# Variants of a minibinder against a DUF6985 domain-containing protein

The target is a DUF6985 domain-containing protein, with this sequence: MEINHQTFGKIKFNYGWTKDISLDIFNKHHVLKINIDADEDAEFEINQKKAYIFFENHIDEIAKEVDVAIVSYYDREISDIVSSYTNHKEKQYFLDIIGDKDKIYSLLQPKKIMFPLTFDENVEEFGFLCECDWDKENGIGIKFVNGVLSEIGYQDVLL

The starting binder has this sequence: LAEEIEAVEQRLRAAYAERDRLRPEFARQARRGGAGRQRSGQLLARWIELRFIKNALYIRLRRLQRALAEVRARQ

Computed backbone of the complex, before any changes:
């Protein structure tokens, strides 16, 4: 089922409402999937619409903020993340590239931008889900709340 | 209608409470790398299931609240 929504544009229902978006992020052009939580009646909450409007109006600034934050996250957290890894050469590589943003970006695959349902109408939330080569199972979530990057960590940040 | 709304609200609060309990456990297992992989995968699967449960409950709650408002508007 596909509709042309006043706020979201052309969207298709597939376990929530989806569309593709192109974005320059991590020094590369990516195609990501936007996912807006709602059922087939397409009755979106007003805070979801406000979150999308903010995202769309500030997309370049948001991408730059994510670029900076993910390098800072990597440099801060990677030692703890890989501390239990048994492949010594792989572990050492991830430690060796601390501070090298271009190599860090090459390990990232942004996949999805989510606009969830929230129970609190005063909360405007969206976030990025990324896969990453250093932790293919747990990935990365980057959460924005009311226009502010509020959390970066594993996927559970957004789920 | 009012009783059903309260029941749905209780279930929704319970789903959020379970989600909040799972977050620190997921983080702990994720940091164990290979040793925690099976457990973190199980927690992620439950986490995803809870997201669907929460979304379904919220949508049902919204519909019930509208139905109650319509009934009251007729009185």
């Amino acid at each position: 089922m596909e509709i042309n929504h006043q706020t979201f544009g052309k969207i298709k229902f597939n376990y929530g409402w989806t569309k593709d978006i192109s974005l320059d992020i991590f020094n590369k052009h990516h195609v990501l999937k936007i996912n807006i939580d709602a059922d087939e009646d397409a009755e979106f909450e007003i805070n979801q619409k406000k979150a999308y409007i903010f995202f769309e109006n500030h997309i370049d600034e948001i991408a730059k903020e994510v670029d900076v934050a993910i390098v800072s996250y990597y440099d801060r957290e990677i030692s703890d993340i890989v501390s239990s890894y048994t492949n010594h050469k792989e572990k050492q590589y991830f430690l060796d590239i601390i501070g090298d943003k271009d190599k860090i970006y090459s390990l990232l695959q942004p996949k999805k931008i989510m606009f969830p349902l929230t129970f609190d109408e005063n909360v405007e939330e969206f976030g990025f889900l990324c896969e990453c080569d250093w932790d293919k199972e747990n990935g990365i979530g980057i959460k924005f709340v009311n226009g502010v990057l509020s959390e970066i960590g594993y996927q559970d940040v957004l789920l | 209608l009012a009783e059903e709304i309260e029941a749905v609200e209780q279930r929704l609060r319970a789903a959020y409470a379970e989600r909040d309990r799972l977050r620190p456990e997921f983080a702990r297992q994720a940091r164990r790398g290979g040793a925690g992989r099976q457990r973190s995968g199980q927690l992620l699967a439950r986490w995803i299931e809870l997201r669907f449960i929460k979304n379904a409950l919220y949508i049902r709650l919204r519909r019930l609240q509208r139905a109650l408002a319509e009934v009251r508007a007729r009185q």

All structures and changes in binding here come from computation, not measurement.

1. R66M replaces an arginine on the binder's second helix that forms a salt bridge with target E43. The variant is a poorer predicted binder than the starting design, which remains the current lead. The model cannot place it on the target with confidence, so there are no new contacts to inspect. Losing a positive charge beside an acidic surface may matter, but that does not show that this particular bridge is needed.

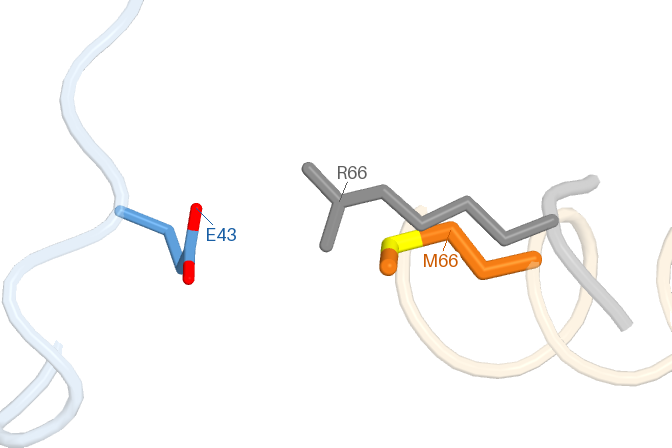
R66M is shown beside target E43, with the old side chain in gray, the new one in orange and the target residue in blue. In every panel, a dashed line is a polar contact in that particular model; the discussion ignores those that don't recur across predictions.

2. R51Y changes a second-helix arginine that pairs with target D37 and rests against target L159. Predicted affinity is higher, and this becomes the current lead. Y51 keeps both partners, now meeting D37 through a hydrogen bond. Elsewhere, binder R62 settles against target E45, while binder R66 loses its bridge to target E43. Tyrosine probably suits this mixed site because it offers a hydroxyl to the carboxylate and a ring to the leucine.

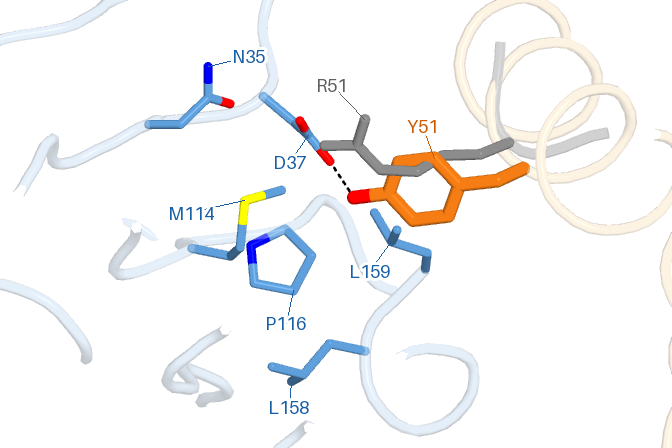
R51Y is shown among target residues including D37, M114 and L159.

3. A30G/R63T alters both helices. On the first, A30 lies against target Y154; on the second, R63 bridges to target D39 and D41. The pair is predicted to be severely damaging and is dropped. No reliable binding arrangement emerges. Glycine removes a packing methyl group and tends to loosen a helix, while threonine gives up charge and reach, so either replacement could be responsible.

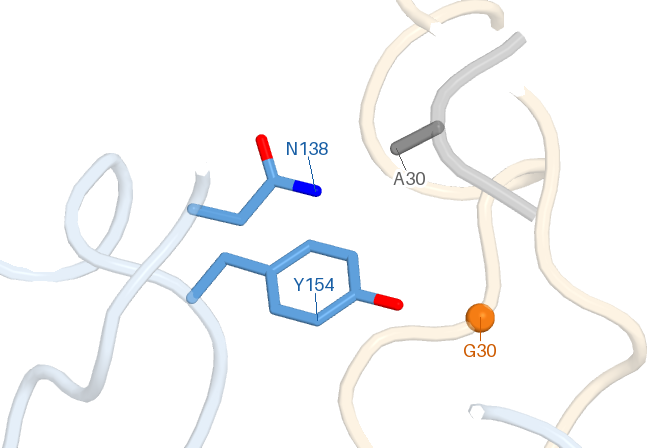
A30G is shown near target N138 and Y154, with the variant superposed on the earlier design's pose.

4. K54I/Y58H changes neighbouring turns of the second helix. K54 only grazes target L117, whereas Y58 hydrogen-bonds to target E45 and lies across E45, L117 and F119. By the model, this variant is far less likely to bind, and the current lead stands. Its position on the target is uncertain. Histidine may be too polar for the hydrophobic patch, though its effect cannot be separated from that of losing the lysine.

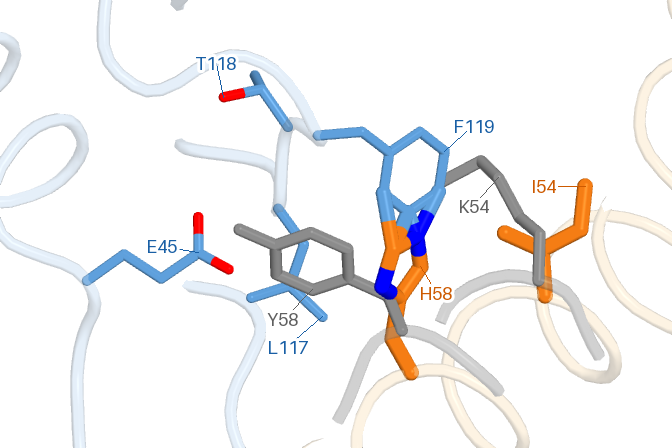
K54I and Y58H appear with target E45, L117, T118 and F119.

5. R31L removes an arginine near the end of the first helix that bridges to target E77, leans on target D80 and I81, and hydrogen-bonds to target Y154 and, through the backbone, S84. Predicted affinity is lower, so arginine stays. The leucine merely brushes Y154. Binder Y51 gains contact with target M114, but binder G33 loses its backbone bond to S84 and binder R62 its packing against target E45. In this particular background, the lost contacts may be hard to spare.

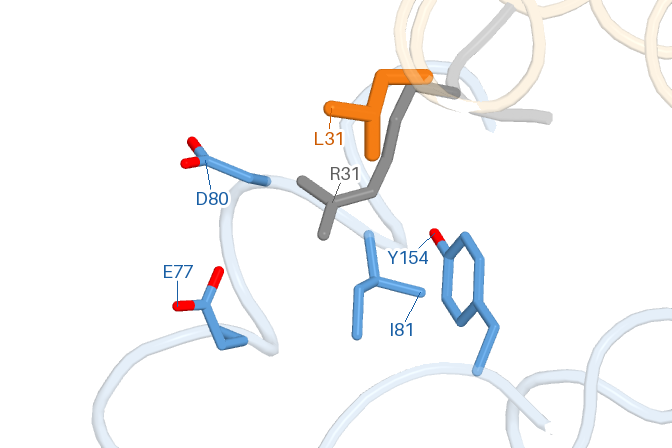
R31L is shown with target E77, D80, I81 and Y154.

6. R32T/I48M combines a first-helix position in glancing contact with target S84 and a second-helix position that sits against target L159. The result is a poorer predicted binder, and neither replacement is kept. T32 still skims S84 and M48 still meets L159, so the contacts do not explain the decline.

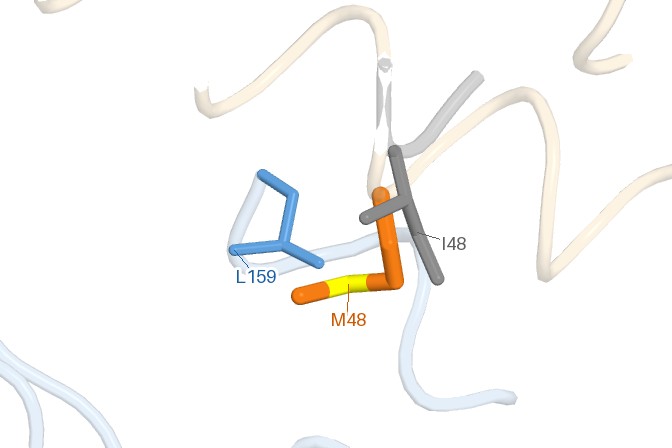
I48M is shown next to target L159.

7. Y58V replaces the second-helix tyrosine that bonds to target E45 and covers target L117 and F119. The replacement is predicted to be advantageous and joins the current lead. V58 sits against target L117 and T118. Binder E9 and R13 now reach F119, and binder Y16 hydrogen-bonds to its backbone, although binder W47 loses a bond to the backbone of target L159. A compact, nonpolar side chain plausibly keeps L117 covered while making room for the first helix to close around F119.

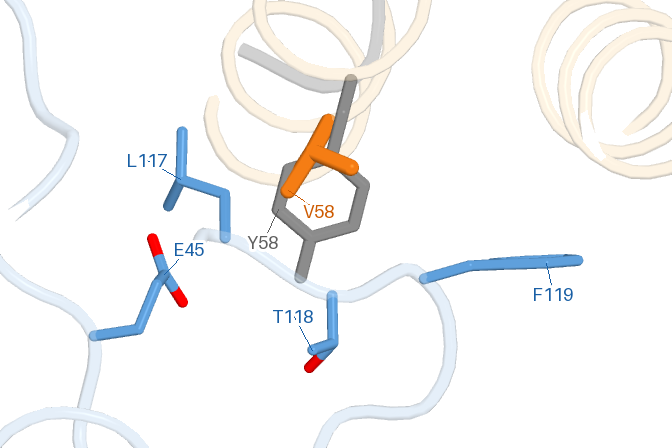
Y58V appears with target E45, L117, T118 and F119.

8. A30V/G41R enlarges two small residues: A30 on the first helix, which touches target Y154, and G41 on the second, which has no lasting target contact. The model finds this variant more likely to bind, and both replacements are carried forward. V30 contacts target N138 as well as Y154, R41 lies along target E137 and forms a salt bridge with it, and binder R31 adds a bridge to target D80. Fuller packing, the new charge pairs and removal of a helical glycine could all contribute; neither replacement can be credited alone.

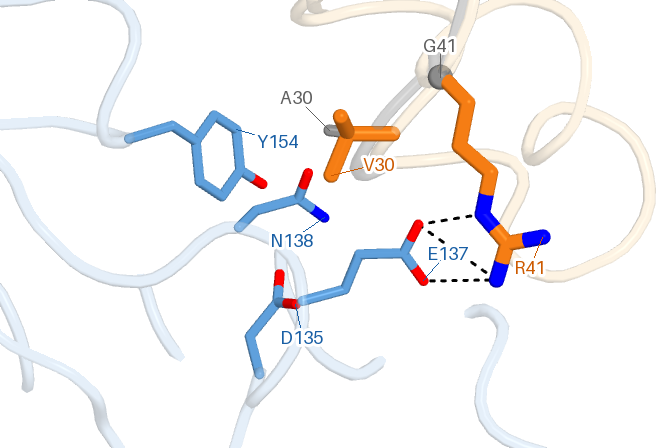
A30V and G41R are shown with target D135, E137, N138 and Y154.

9. R37H changes an arginine early in the second helix that makes only light contact with target E137. Predicted affinity is about the same, and the current lead is retained. H37 hydrogen-bonds to E137, while binder R41 leaves that glutamate for a hydrogen bond to target N138, and binder R19 loses its packing against target L159. The gains and losses may roughly cancel.

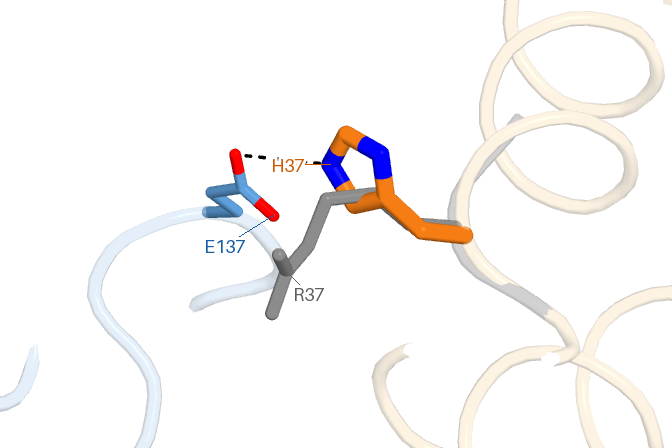
R37H is shown beside target E137.

10. W47L replaces a second-helix tryptophan lying against target D156 and L159. This is a better predicted binder and becomes the current lead. L47 hardly reaches either residue, but on the binder's first helix R23 now presses against D156 and bonds to its backbone, and A27 meets target Y154. The benefit looks indirect: removing the bulky indole probably lets the neighbouring helix seat more closely.

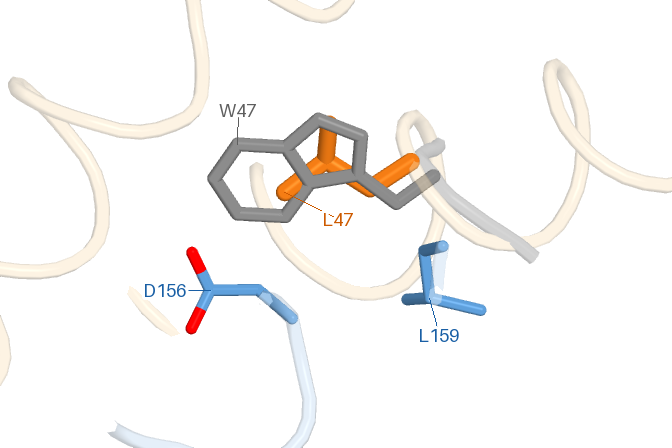
W47L appears with target D156 and L159.

11. V30I adds a carbon to the first-helix valine that contacts target N138 and Y154. By the model, binding is about as likely as before, so valine stays. I30 has the same partners, while binder R23 loses contact with target V157 and binder F26 with Y154. The extra bulk seems to offer nothing beyond what valine supplies.

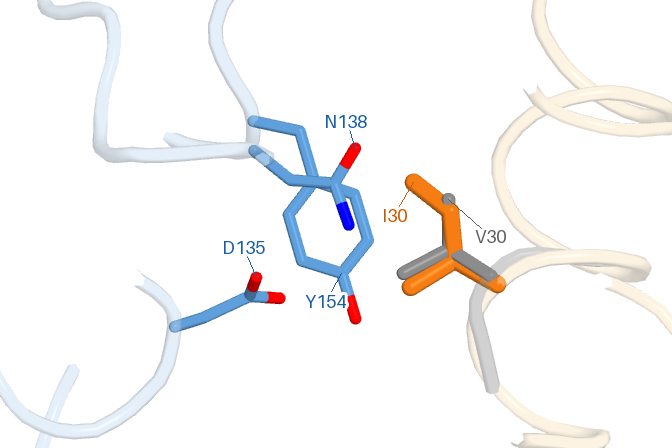
V30I is shown with target D135, N138 and Y154.

12. R32Y puts an aromatic ring at the end of the first helix, where arginine only skims target S84. The replacement is predicted to be tolerated, without displacing the current lead. Tyrosine makes the same marginal contact, suggesting that neither side chain contributes much to the interface.

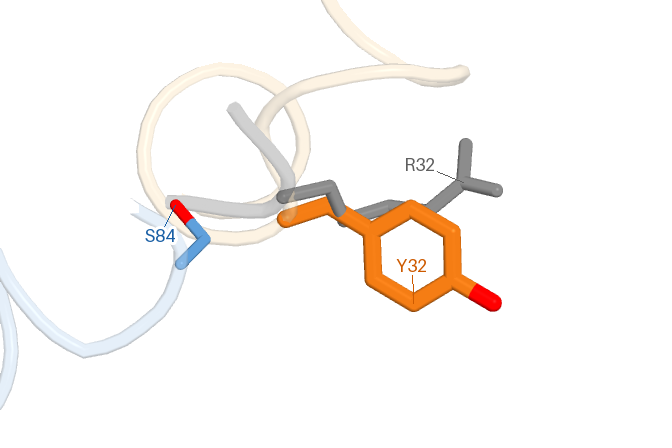
R32Y is shown near target S84.

13. R31G strips away a first-helix side chain that now bridges to target E77 and D80, lies against target D80, I81 and Y154, and hydrogen-bonds to Y154. The residue also has a backbone bond to target S84. Predicted affinity is essentially unchanged, and the current lead stands. G31 just grazes S84, and binder R23 and A27 lose their contacts with target V157 and Y154, respectively. The contacts do not explain why so much can be given up; perhaps the rest of this interface now holds the binder well enough.

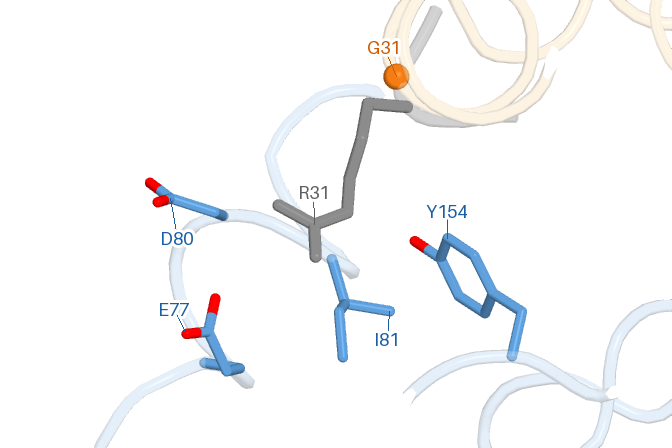
R31G appears with target E77, D80, I81 and Y154.

14. R31H substitutes histidine for the same arginine, with its links to target E77, D80, I81, S84 and Y154. The variant is a comparable predicted binder and is not adopted. H31 rests on Y154 and hydrogen-bonds to it, while binder R23 and A27 lose the same contacts as with glycine. The salt bridges again appear dispensable, as charge pairs exposed to water often are.

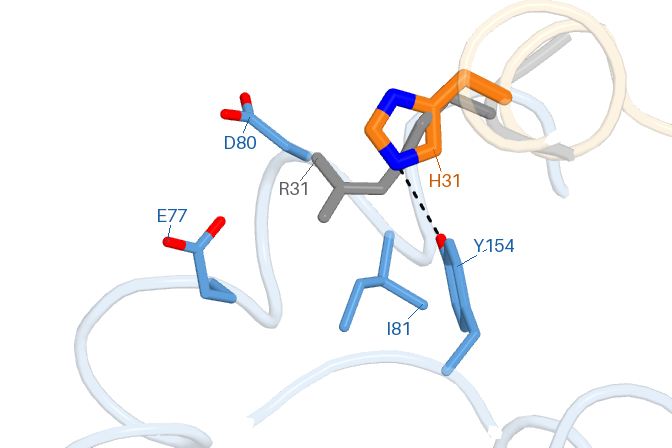
R31H is shown with target E77, D80, I81 and Y154.

15. R31P introduces proline at that position, again removing the arginine that spans target E77, D80, I81 and Y154. The model rates binding about equally likely, and the current lead is unchanged. P31 retains only the backbone bond to target S84, and the same contacts of binder R23 and A27 disappear. Proline usually disrupts helices, but so near the end of this one it may have little to disturb.

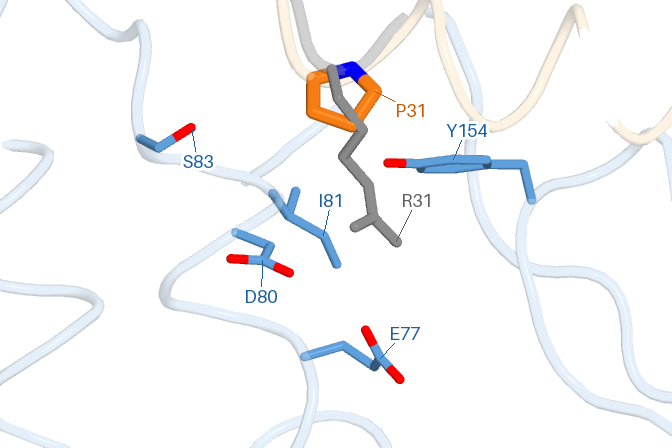
R31P is shown among target E77, D80, I81, S83 and Y154.

16. R13M changes a first-helix arginine that lies against target F119. The predicted effect on binding is neutral, so arginine is kept. M13 meets the same ring, which suggests that this contact depends on the hydrocarbon length of the side chain more than its charge.

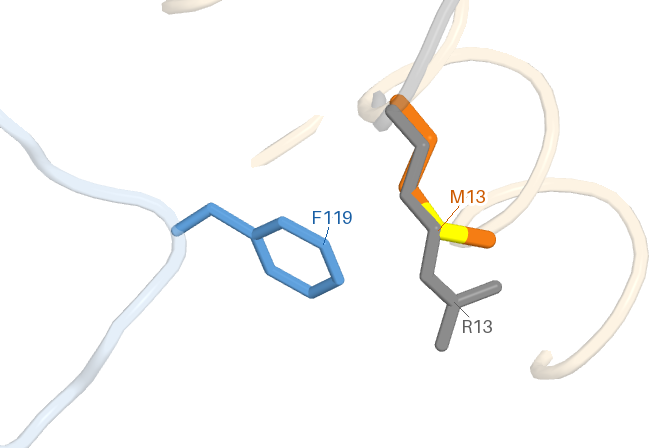
R13M is shown beside target F119.

17. R23N shortens a first-helix residue that bridges to target E151 and D156, bonds to the D156 backbone, and rests against D156 and target V157. Predicted affinity holds roughly level, leaving the current lead in place. N23 gives up the bridges and packing but hydrogen-bonds to both the backbone and side chain of D156. Those bonds may be enough to compensate.

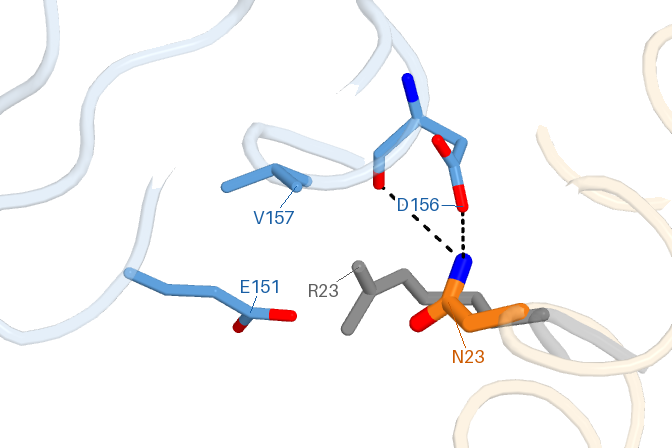
R23N appears with target E151, D156 and V157.

18. L12V/R31L changes two distant parts of the first helix. L12 touches target F119, and R31 has its network with target E77, D80, I81, S84 and Y154. Together they are predicted to be tolerated, though neither is carried forward. V12 still reaches F119, and L31 lies against D80 and I81. Binder R62 gains contact with target E121 as binder R23 loses target V157. Since R31L alone lowers predicted affinity in variant 5, its effect seems to depend on the surrounding sequence, whether the intervening replacements or L12V.

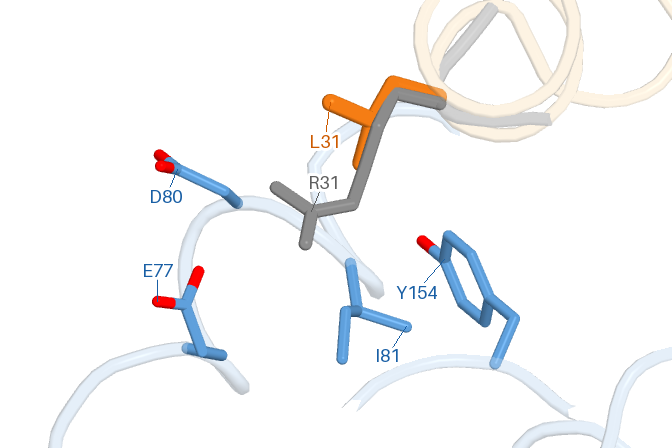
R31L is shown alongside target E77, D80, I81 and Y154.

19. R11Q/Q38E alters one residue on each helix, neither in sustained contact with the target. The variant is much the same as a predicted binder, and the current lead stays. The new side chains also make no lasting contact, which probably explains why a shift toward negative charge is tolerated against this acidic site.

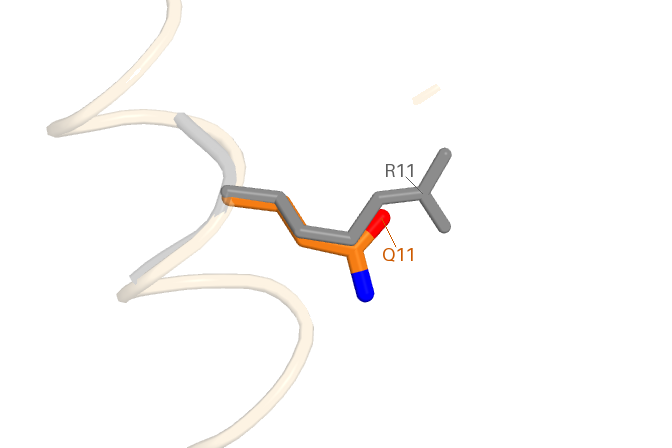
R11Q is shown with no target residue close enough to draw.

The best design overall is variant 10, which carries A30V/G41R/W47L/R51Y/Y58V. It is a far better predicted binder than the starting design, and its interface is modelled with confidence.

Its sequence is: LAEEIEAVEQRLRAAYAERDRLRPEFARQVRRGGAGRQRSRQLLARLIELYFIKNALVIRLRRLQRALAEVRARQ

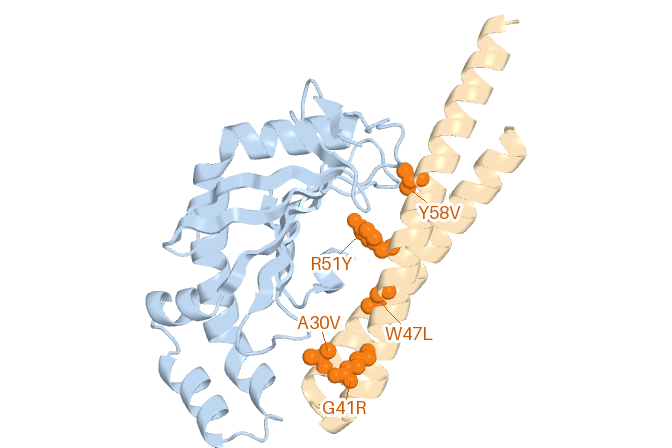
The final complex is shown with the target in pale blue, the binder in pale orange and the side chains that differ from the start as orange spheres.

The predictions favor a binder that fits closely around target L117 and F119. Binder E9, L12, R13, Y16 and L61 surround the phenylalanine, while binder N55, V58 and I59 cover the leucine. Moderate size matters: valine is preferred to tyrosine at binder position 58, and leucine to tryptophan at 47, apparently because they let other residues reach the target. Binder position 51 favors tyrosine, which can both bond to target D37 and lie against target M114 and L159.

Toward the other end, the favored combination is a branched hydrophobic residue at binder position 30, against target N138 and Y154, with arginine at 41 facing target E137. Binder R62 and R63 supply further positive charge opposite target E45, D39 and D41. Yet a residue with many contacts is not necessarily essential. In the best design, binder position 23 accepts asparagine and position 31 accepts very different side chains with little predicted cost.

The predictions argue against restoring large aromatic residues at binder positions 47 and 58, and against R66M and R32T/I48M. They weigh most heavily against A30G/R63T and K54I/Y58H, although in each pair the responsible replacement remains unresolved.